Scientist: The target is an acyl-CoA thioesterase from Clostridia: MNRTPYRRLVQYYETDRMGIVHHSNYIRWFEEARTDFLRNNGIVYSDLEQSGVMIPVVNVSCRFRTPARYDEWIEITTTPTAYNGARLDFSYEVRNASGKLLATGTSEHCFMDAQRWVPINMKRKQPEQHARMAALLEEAGGMI

The starting minibinder is: GKDDIVTFTLNFIIDGEKKSVSLLVPASSTEREARRMLIDRLANIWKNVENDDDLQNLADYLGITKDQVIRLFGKGLEDQFTSASFTGFKDAN

Backbone model:
Amino acid sequence: MNRTPYRRLVQYYETDRMGIVHHSNYIRWFEEARTDFLRNNGIVYSDLEQSGVMIPVVNVSCRFRTPARYDEWIEITTTPTAYNGARLDFSYEVRNASGKLLATGTSEHCFMDAQRWVPINMKRKQPEQHARMAALLEEAGGMI
Amino acid sequence: GKDDIVTFTLNFIIDGEKKSVSLLVPASSTEREARRMLIDRLANIWKNVENDDDLQNLADYLGITKDQVIRLFGKGLEDQFTSASFTGFKDAN
Repeated sequence: MNRTPYRRLVQYYETDRMGIVHHSNYIRWFEEARTDFLRNNGIVYSDLEQSGVMIPVVNVSCRFRTPARYDEWIEITTTPTAYNGARLDFSYEVRNASGKLLATGTSEHCFMDAQRWVPINMKRKQPEQHARMAALLEEAGGMI
Repeated sequence: GKDDIVTFTLNFIIDGEKKSVSLLVPASSTEREARRMLIDRLANIWKNVENDDDLQNLADYLGITKDQVIRLFGKGLEDQFTSASFTGFKDAN
């Protein structure tokens, strides 16, 4: 499993006049980090979507500890925490360059048929991708 | 902020058990708007359920049984939800 954190520079447009990051940007950062993590582990959202599977977010949380600031490098560690073919869950840690924990979060996802827009189970819909996601969770130590 | 996304949750009781379903909505959404969005999403899913596998998958999505799904959708969705809440952010210092 590739565990490399997602790294980015906090941009001016993400901050208020005092250089403090708007809370909504953490949700966007979680999406960026999740997408990067999955790609680095062989799971590409656009490939799944082309094959008829979408993975919408059904729940997200963020806990703010210390504000991120304009022009600060941050690292986001994404950890898959649950997967059963119908649901996929993640946790996130946002740290600055000195390693200080700035924020934590979670996201919960379901699997949908992209055309019919009904819930699906990946065990039946795409068995090979299901096996890949199950293996990823097992390597993370976070299987249900 | 105006660009914020929050989780909107509708709660329901079925066979004496409290269950919930959630959707991400703009933070600017009123409860009425968010409720409409989530109920419309569920109604569209139900319309497209065609077979037993779809029914089981919807049951798993809601955390209830197939028979409970049939009862929930058979009674008109708007009358089934007892409470609602918004969540999205927690501060820790």

Colleague: All structures and binding effects here are model predictions, so experiments might show something different.

Scientist: What happens with tyrosine in place of the binder's Asn57?

Colleague: Asn57, in helix 2, rests against the target's loop residues Pro119 and Ile120. Predicted affinity decreases sharply. The variant has no reliable placement, so I can only infer that the ring fits poorly against this loop.

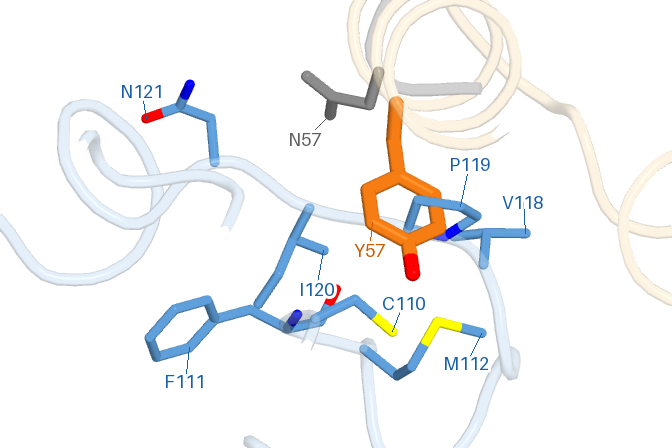
Tyrosine (orange) in place of Asn57 (gray), overlaid on the earlier pose, with target residues including Pro119 and Ile120 in blue. Only one of the repeated predictions is pictured each time, with dashes for its possible hydrogen bonds; the text goes by what most predictions agree on, which may be fewer bonds.

Scientist: And lysine in place of that same Asn57?

Colleague: It is predicted to be strongly deleterious, again with no dependable pose. A flexible, charged chain fails as the ring does, suggesting that the site prefers something compact.

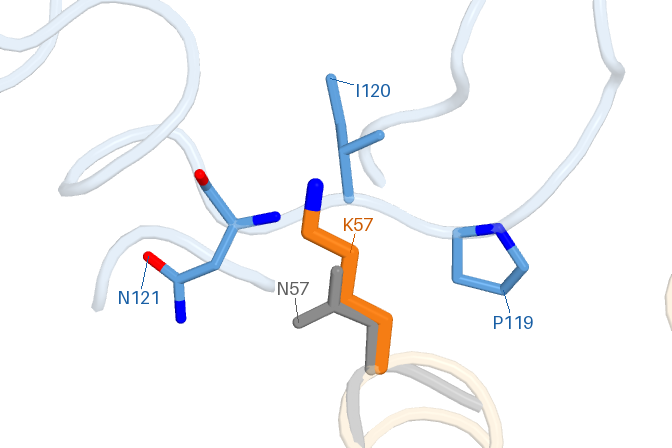
Lysine in place of Asn57, overlaid on the earlier pose near target Pro119, Ile120 and Asn121.

Scientist: What about leucine in place of Asn57, with glutamine in place of Glu50?

Colleague: Glu50, in a binder loop, forms a salt bridge with target Arg116. The pair is expected to reduce affinity greatly. No convincing complex emerges, and this trial cannot separate the two mutations.

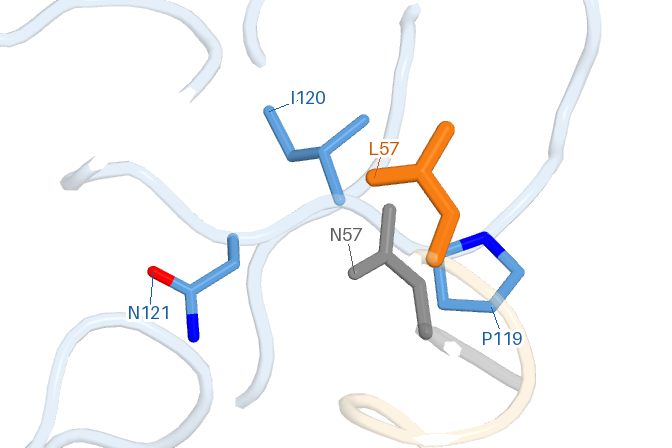
Leucine in place of Asn57, with target Pro119, Ile120 and Asn121.

Scientist: Suppose the binder has arginine in place of Asp54 and alanine in place of Gly88.

Colleague: Asp54, in helix 2, also pairs with target Arg116, while loop residue Gly88 has no lasting contact. This variant is far less likely to bind, by the model. Its pose is uncertain, but repulsion between the arginines could contribute.

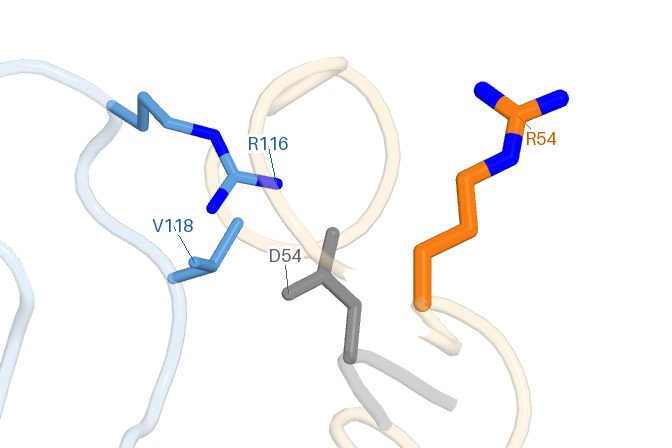
Arginine in place of Asp54, overlaid on the earlier pose near target Arg116 and Val118.

Scientist: How about alanine in place of Ser22 and histidine in place of Phe89?

Colleague: Ser22, in strand 2, grazes target Val58. Phe89, in strand 4, nestles against target His23, Ile27 and Phe64. Predicted affinity decreases. The binder shifts, His89 keeps only His23, and binder Thr7 loses its hydrogen bond to target Asn59, although binder Asp3 gains one to target Arg28. Histidine may be too polar for this largely hydrophobic patch.

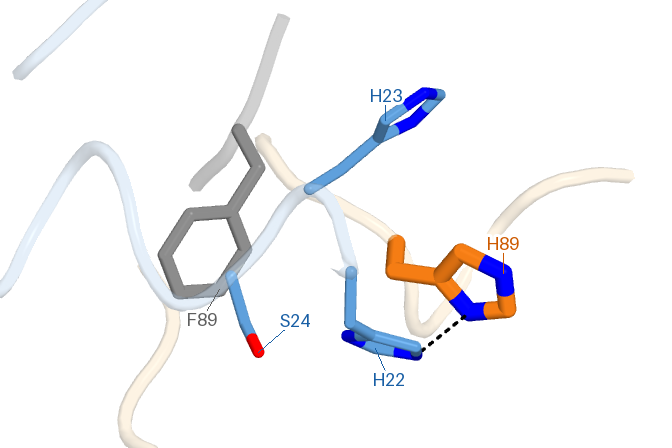
Histidine in place of Phe89 near target His22, His23 and Ser24, with the old binder overlaid on the new pose.

Scientist: What does serine in place of Ala92 do?

Colleague: This loop alanine touches target Arg65 and shares a backbone hydrogen bond with target Phe64. The mutation is predicted to be neutral. Serine holds neither contact, so they seem dispensable, and the starting design remains the incumbent.

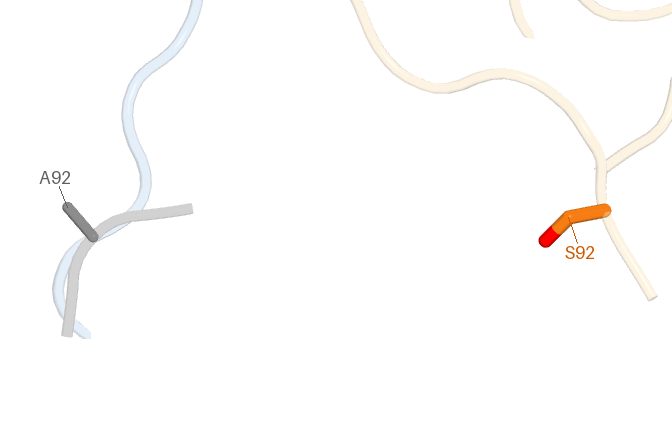
Serine in place of Ala92, with the old binder overlaid on the new pose.

Scientist: And methionine in place of Leu23, with glutamate in place of Arg41?

Colleague: Leu23, in strand 2, only brushes target Val58, as Arg41, in helix 1, does target Pro56 and Trp117. Predicted affinity increases greatly, making this the incumbent. Met23 forms a backbone hydrogen bond with Val58, and Glu41 hydrogen bonds to Trp117. Binder Gly88 gains a backbone bond with target Cys62, while binder Ile45 loses contact with target Val118. Better pairing with the target's strand and an acceptor for the tryptophan's NH may both help, but neither mutation can be credited alone.

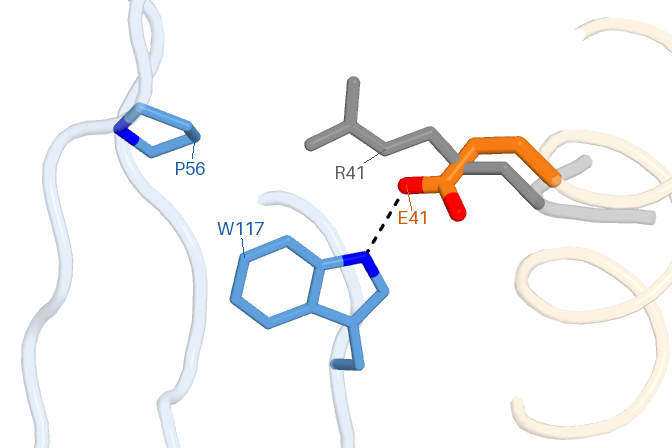
Glutamate in place of Arg41, with target Pro56 and Trp117.

Scientist: On that background, what about tryptophan in place of Asp91?

Colleague: Asp91, in strand 4, hardly reaches target His23 and Phe64. Predicted affinity is essentially unchanged, and the incumbent stays. Tryptophan lies against target Phe64, Arg65, Thr66 and Pro67, so added contact need not bring a gain.

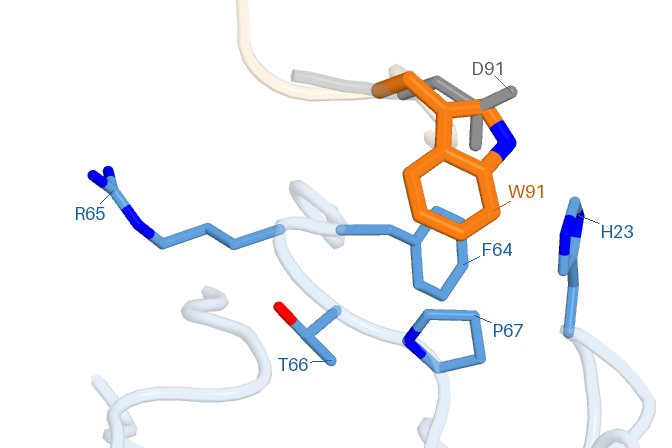
Tryptophan in place of Asp91, with target Phe64, Arg65, Thr66 and Pro67.

Scientist: What follows from glycine in place of Asp54, the partner of target Arg116?

Colleague: That is computed to be highly unfavorable. The salt bridge disappears, as does the hydrogen bond from binder Asp4 to target Ser24, and a new bridge from binder Asp60 to target Arg124 does not compensate. The missing charge probably matters, and glycine may also loosen the helix.

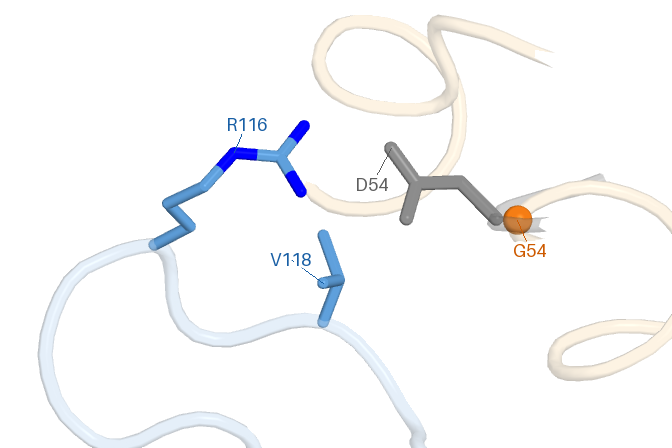
Glycine in place of Asp54, with target Arg116 and Val118.

Scientist: And aspartate in place of Asn48?

Colleague: Asn48, in helix 1, hydrogen bonds to target Arg116 through both its backbone and its side chain. The mutation is expected to reduce affinity substantially. The side chain's bond to the target backbone is lost, along with other contacts, including binder Ile45 against target Met112. Asparagine's amide can donate a hydrogen bond to a carbonyl and aspartate cannot, which likely explains it.

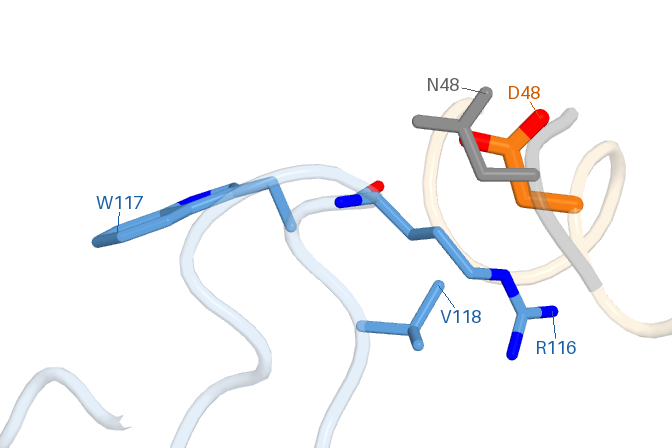
Aspartate in place of Asn48, with target Arg116, Trp117 and Val118.

Scientist: How does the binder fare with aspartate in place of Glu41 and leucine in place of Glu50?

Colleague: Those glutamates engage target Trp117 and Arg116, respectively. The variant is less likely to bind, by the model. Both replacements merely skim their partners. Aspartate may be too short for the hydrogen bond, and leucine cannot form a salt bridge, but their effects are entangled.

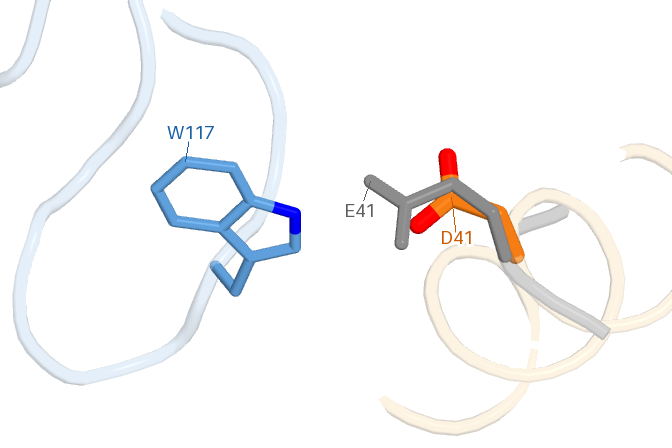
Aspartate in place of Glu41, with target Trp117.

Scientist: What about tyrosine in place of Ile5 and lysine in place of Glu50?

Colleague: Ile5, in strand 1, lightly touches target Ile27, and Glu50 has its bridge to target Arg116. Together they are predicted to be neutral and are not kept. Tyr5 finds no stable partner, and Lys50 only grazes Arg116. That bridge thus appears expendable, which points to position 41 in the previous trial without proving it.

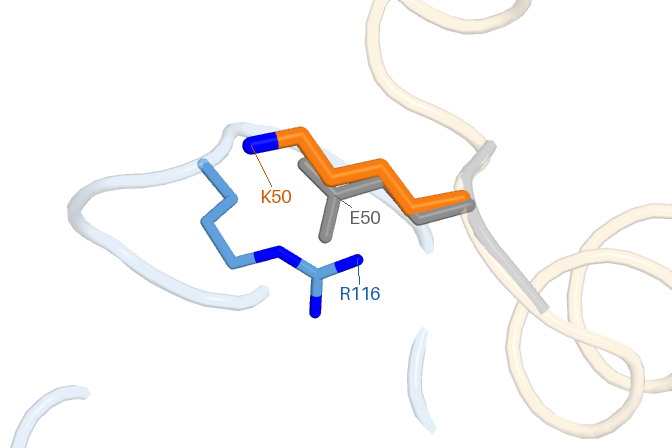
Lysine in place of Glu50, with target Arg116.

Scientist: What does leucine in place of Asn57 do alone?

Colleague: In the incumbent, Asn57 meets target Pro119 and Ile120 and also hydrogen bonds to target Arg124. Predicted affinity decreases steeply. The binder adopts a different pose, with leucine against target Cys110 and Pro119. Since leucine is close to asparagine in size, the polar amide probably matters too.

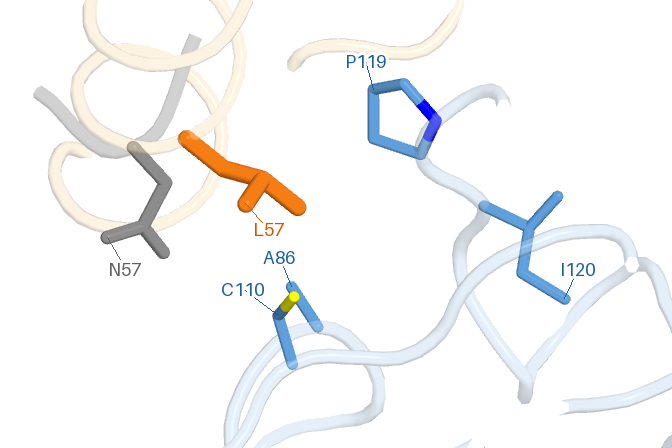
Leucine in place of Asn57 near target Cys110, Pro119 and Ile120, with the old binder overlaid on the new pose.

Scientist: And phenylalanine in place of Ala92?

Colleague: Ala92 now touches target Arg63 and Arg65, with its backbone bonded to target Phe64. The variant is about as likely to bind, by the model, so alanine stays. Phenylalanine contacts the same residues without the hydrogen bond, again suggesting a tolerant position.

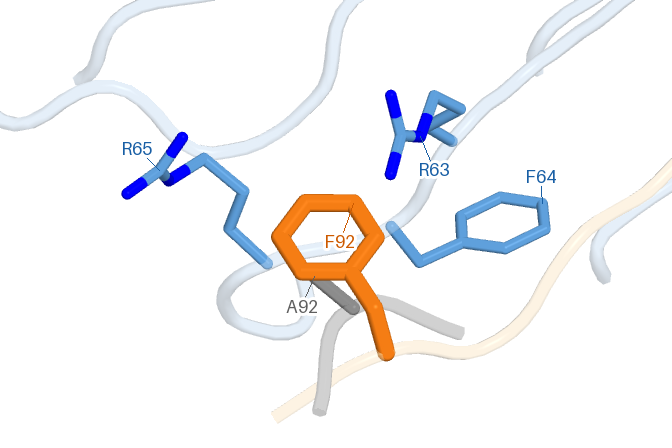
Phenylalanine in place of Ala92, with target Arg63, Phe64 and Arg65.

Scientist: How about leucine in place of Phe89?

Colleague: Here Phe89 sits against target Ile27, Cys62 and Phe64. The mutation is predicted to be neutral and is not adopted. Leucine retains Ile27 and Phe64, which histidine loses, so hydrophobicity seems more important than an aromatic ring.

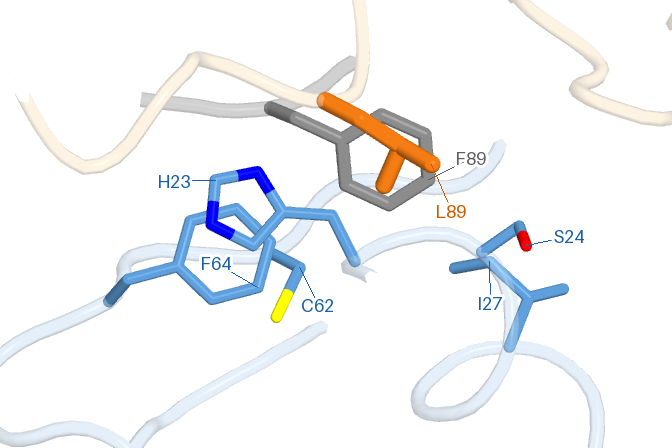
Leucine in place of Phe89, with target Ile27, Cys62 and Phe64.

Scientist: What happens with glutamate in place of Asp53?

Colleague: Asp53, in helix 2, makes only glancing contact with target Arg124 in the incumbent. The mutation is expected to enhance affinity and is carried forward. Glu53 still scarcely touches Arg124, but binder Asp60 gains a salt bridge to it. The benefit may be indirect, though that bridge also appears in losing variants, so the contacts do not fully explain it.

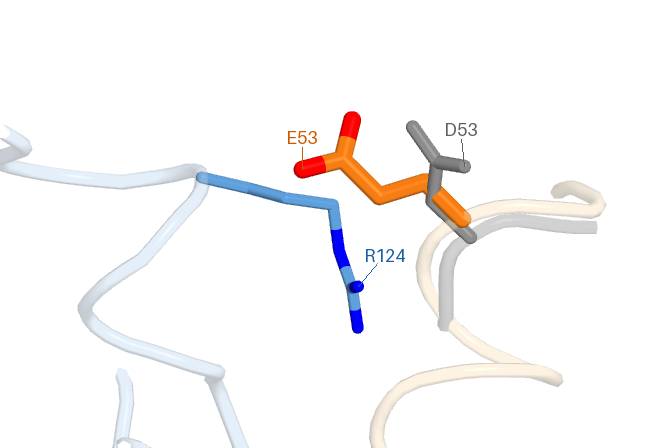
Glutamate in place of Asp53, with target Arg124.

Scientist: And glutamine in place of Asp54, which still pairs with target Arg116?

Colleague: It is predicted to be severely deleterious. Glutamine keeps only a faint contact with the arginine. Because it suits helices well, lost negative charge is the simplest explanation shared by glutamine, glycine and arginine here.

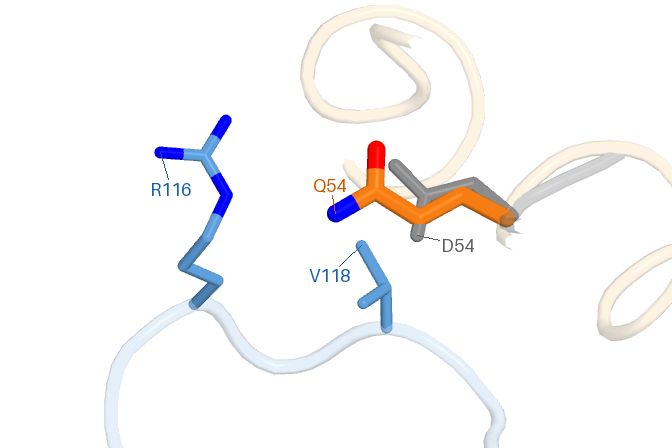
Glutamine in place of Asp54, with target Arg116 and Val118.

Scientist: What about glutamate in place of Asp67?

Colleague: Asp67, in helix 3, has no persistent target contact. Predicted affinity holds about level, and the incumbent stands. Glutamate finds no partner either, as one might expect away from the interface, although binder Ala92 loses its contacts with target Arg63 and Arg65.

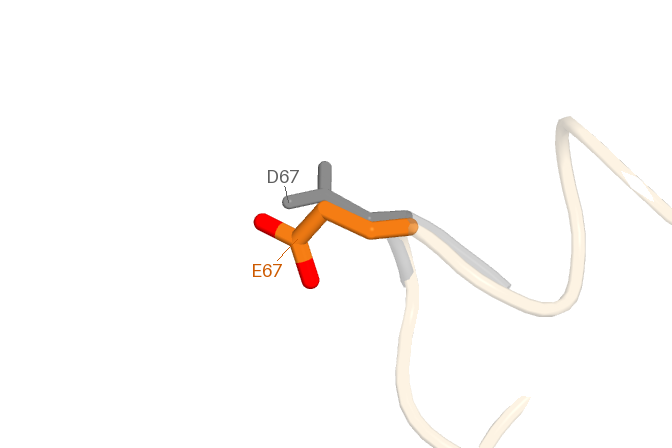
Glutamate in place of Asp67, with no target residue close enough to show.

Scientist: And glutamate in place of Asp60?

Colleague: Asp60, in helix 2, hydrogen bonds to target Asn121 and pairs with target Arg124. The mutation is computed to be neutral and is not retained. Glutamate preserves both interactions, and binder Glu53 gains a bridge to Arg124. Either acid apparently serves.

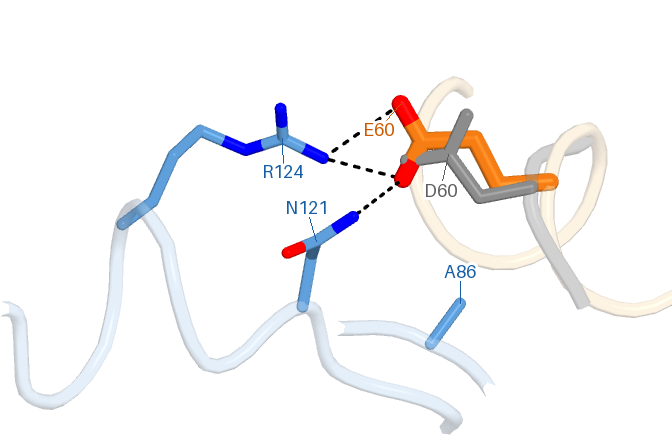
Glutamate in place of Asp60, with target Ala86, Asn121 and Arg124.

Scientist: Which design is best overall?

Colleague: The one with methionine in place of Leu23, glutamate in place of Arg41 and glutamate in place of Asp53. It has a confidently predicted interface and is far more likely to bind than the start, by the model: GKDDIVTFTLNFIIDGEKKSVSMLVPASSTEREARRMLIDELANIWKNVENDEDLQNLADYLGITKDQVIRLFGKGLEDQFTSASFTGFKDAN

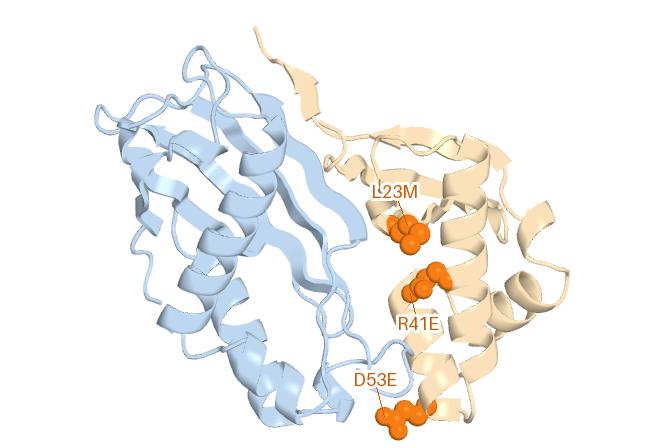
The final complex, with the target pale blue, the binder pale orange and the changed side chains as orange spheres.

Scientist: So what does this target want from a binder?

Colleague: The predictions favor backbone pairing with target Val58, Cys62 and Phe64, along with a hydrophobic side chain, phenylalanine or leucine, at binder position 89. Met23 and Glu41 are favored as a pair, with the glutamate reaching target Trp117.

Along the target's stretch from Arg116 to Arg124, they favor specific polar groups on the binder: Asn48's amide for the target backbone, Asp54's negative charge for Arg116, and compact Asn57 against Pro119 and Ile120. Near Arg124, glutamate is preferred at binder position 53, and either acid suits position 60. Binder Ile45 and Tyr61 also pack around target Pro119, though no trial varies them.

The predictions argue against removing the charge at binder position 54, putting aspartate at 48, or putting bulky or hydrophobic residues at 57. Histidine at 89 and aspartate at 41 are suspect too, while large aromatic residues at 91 or 92 offer no expected gain.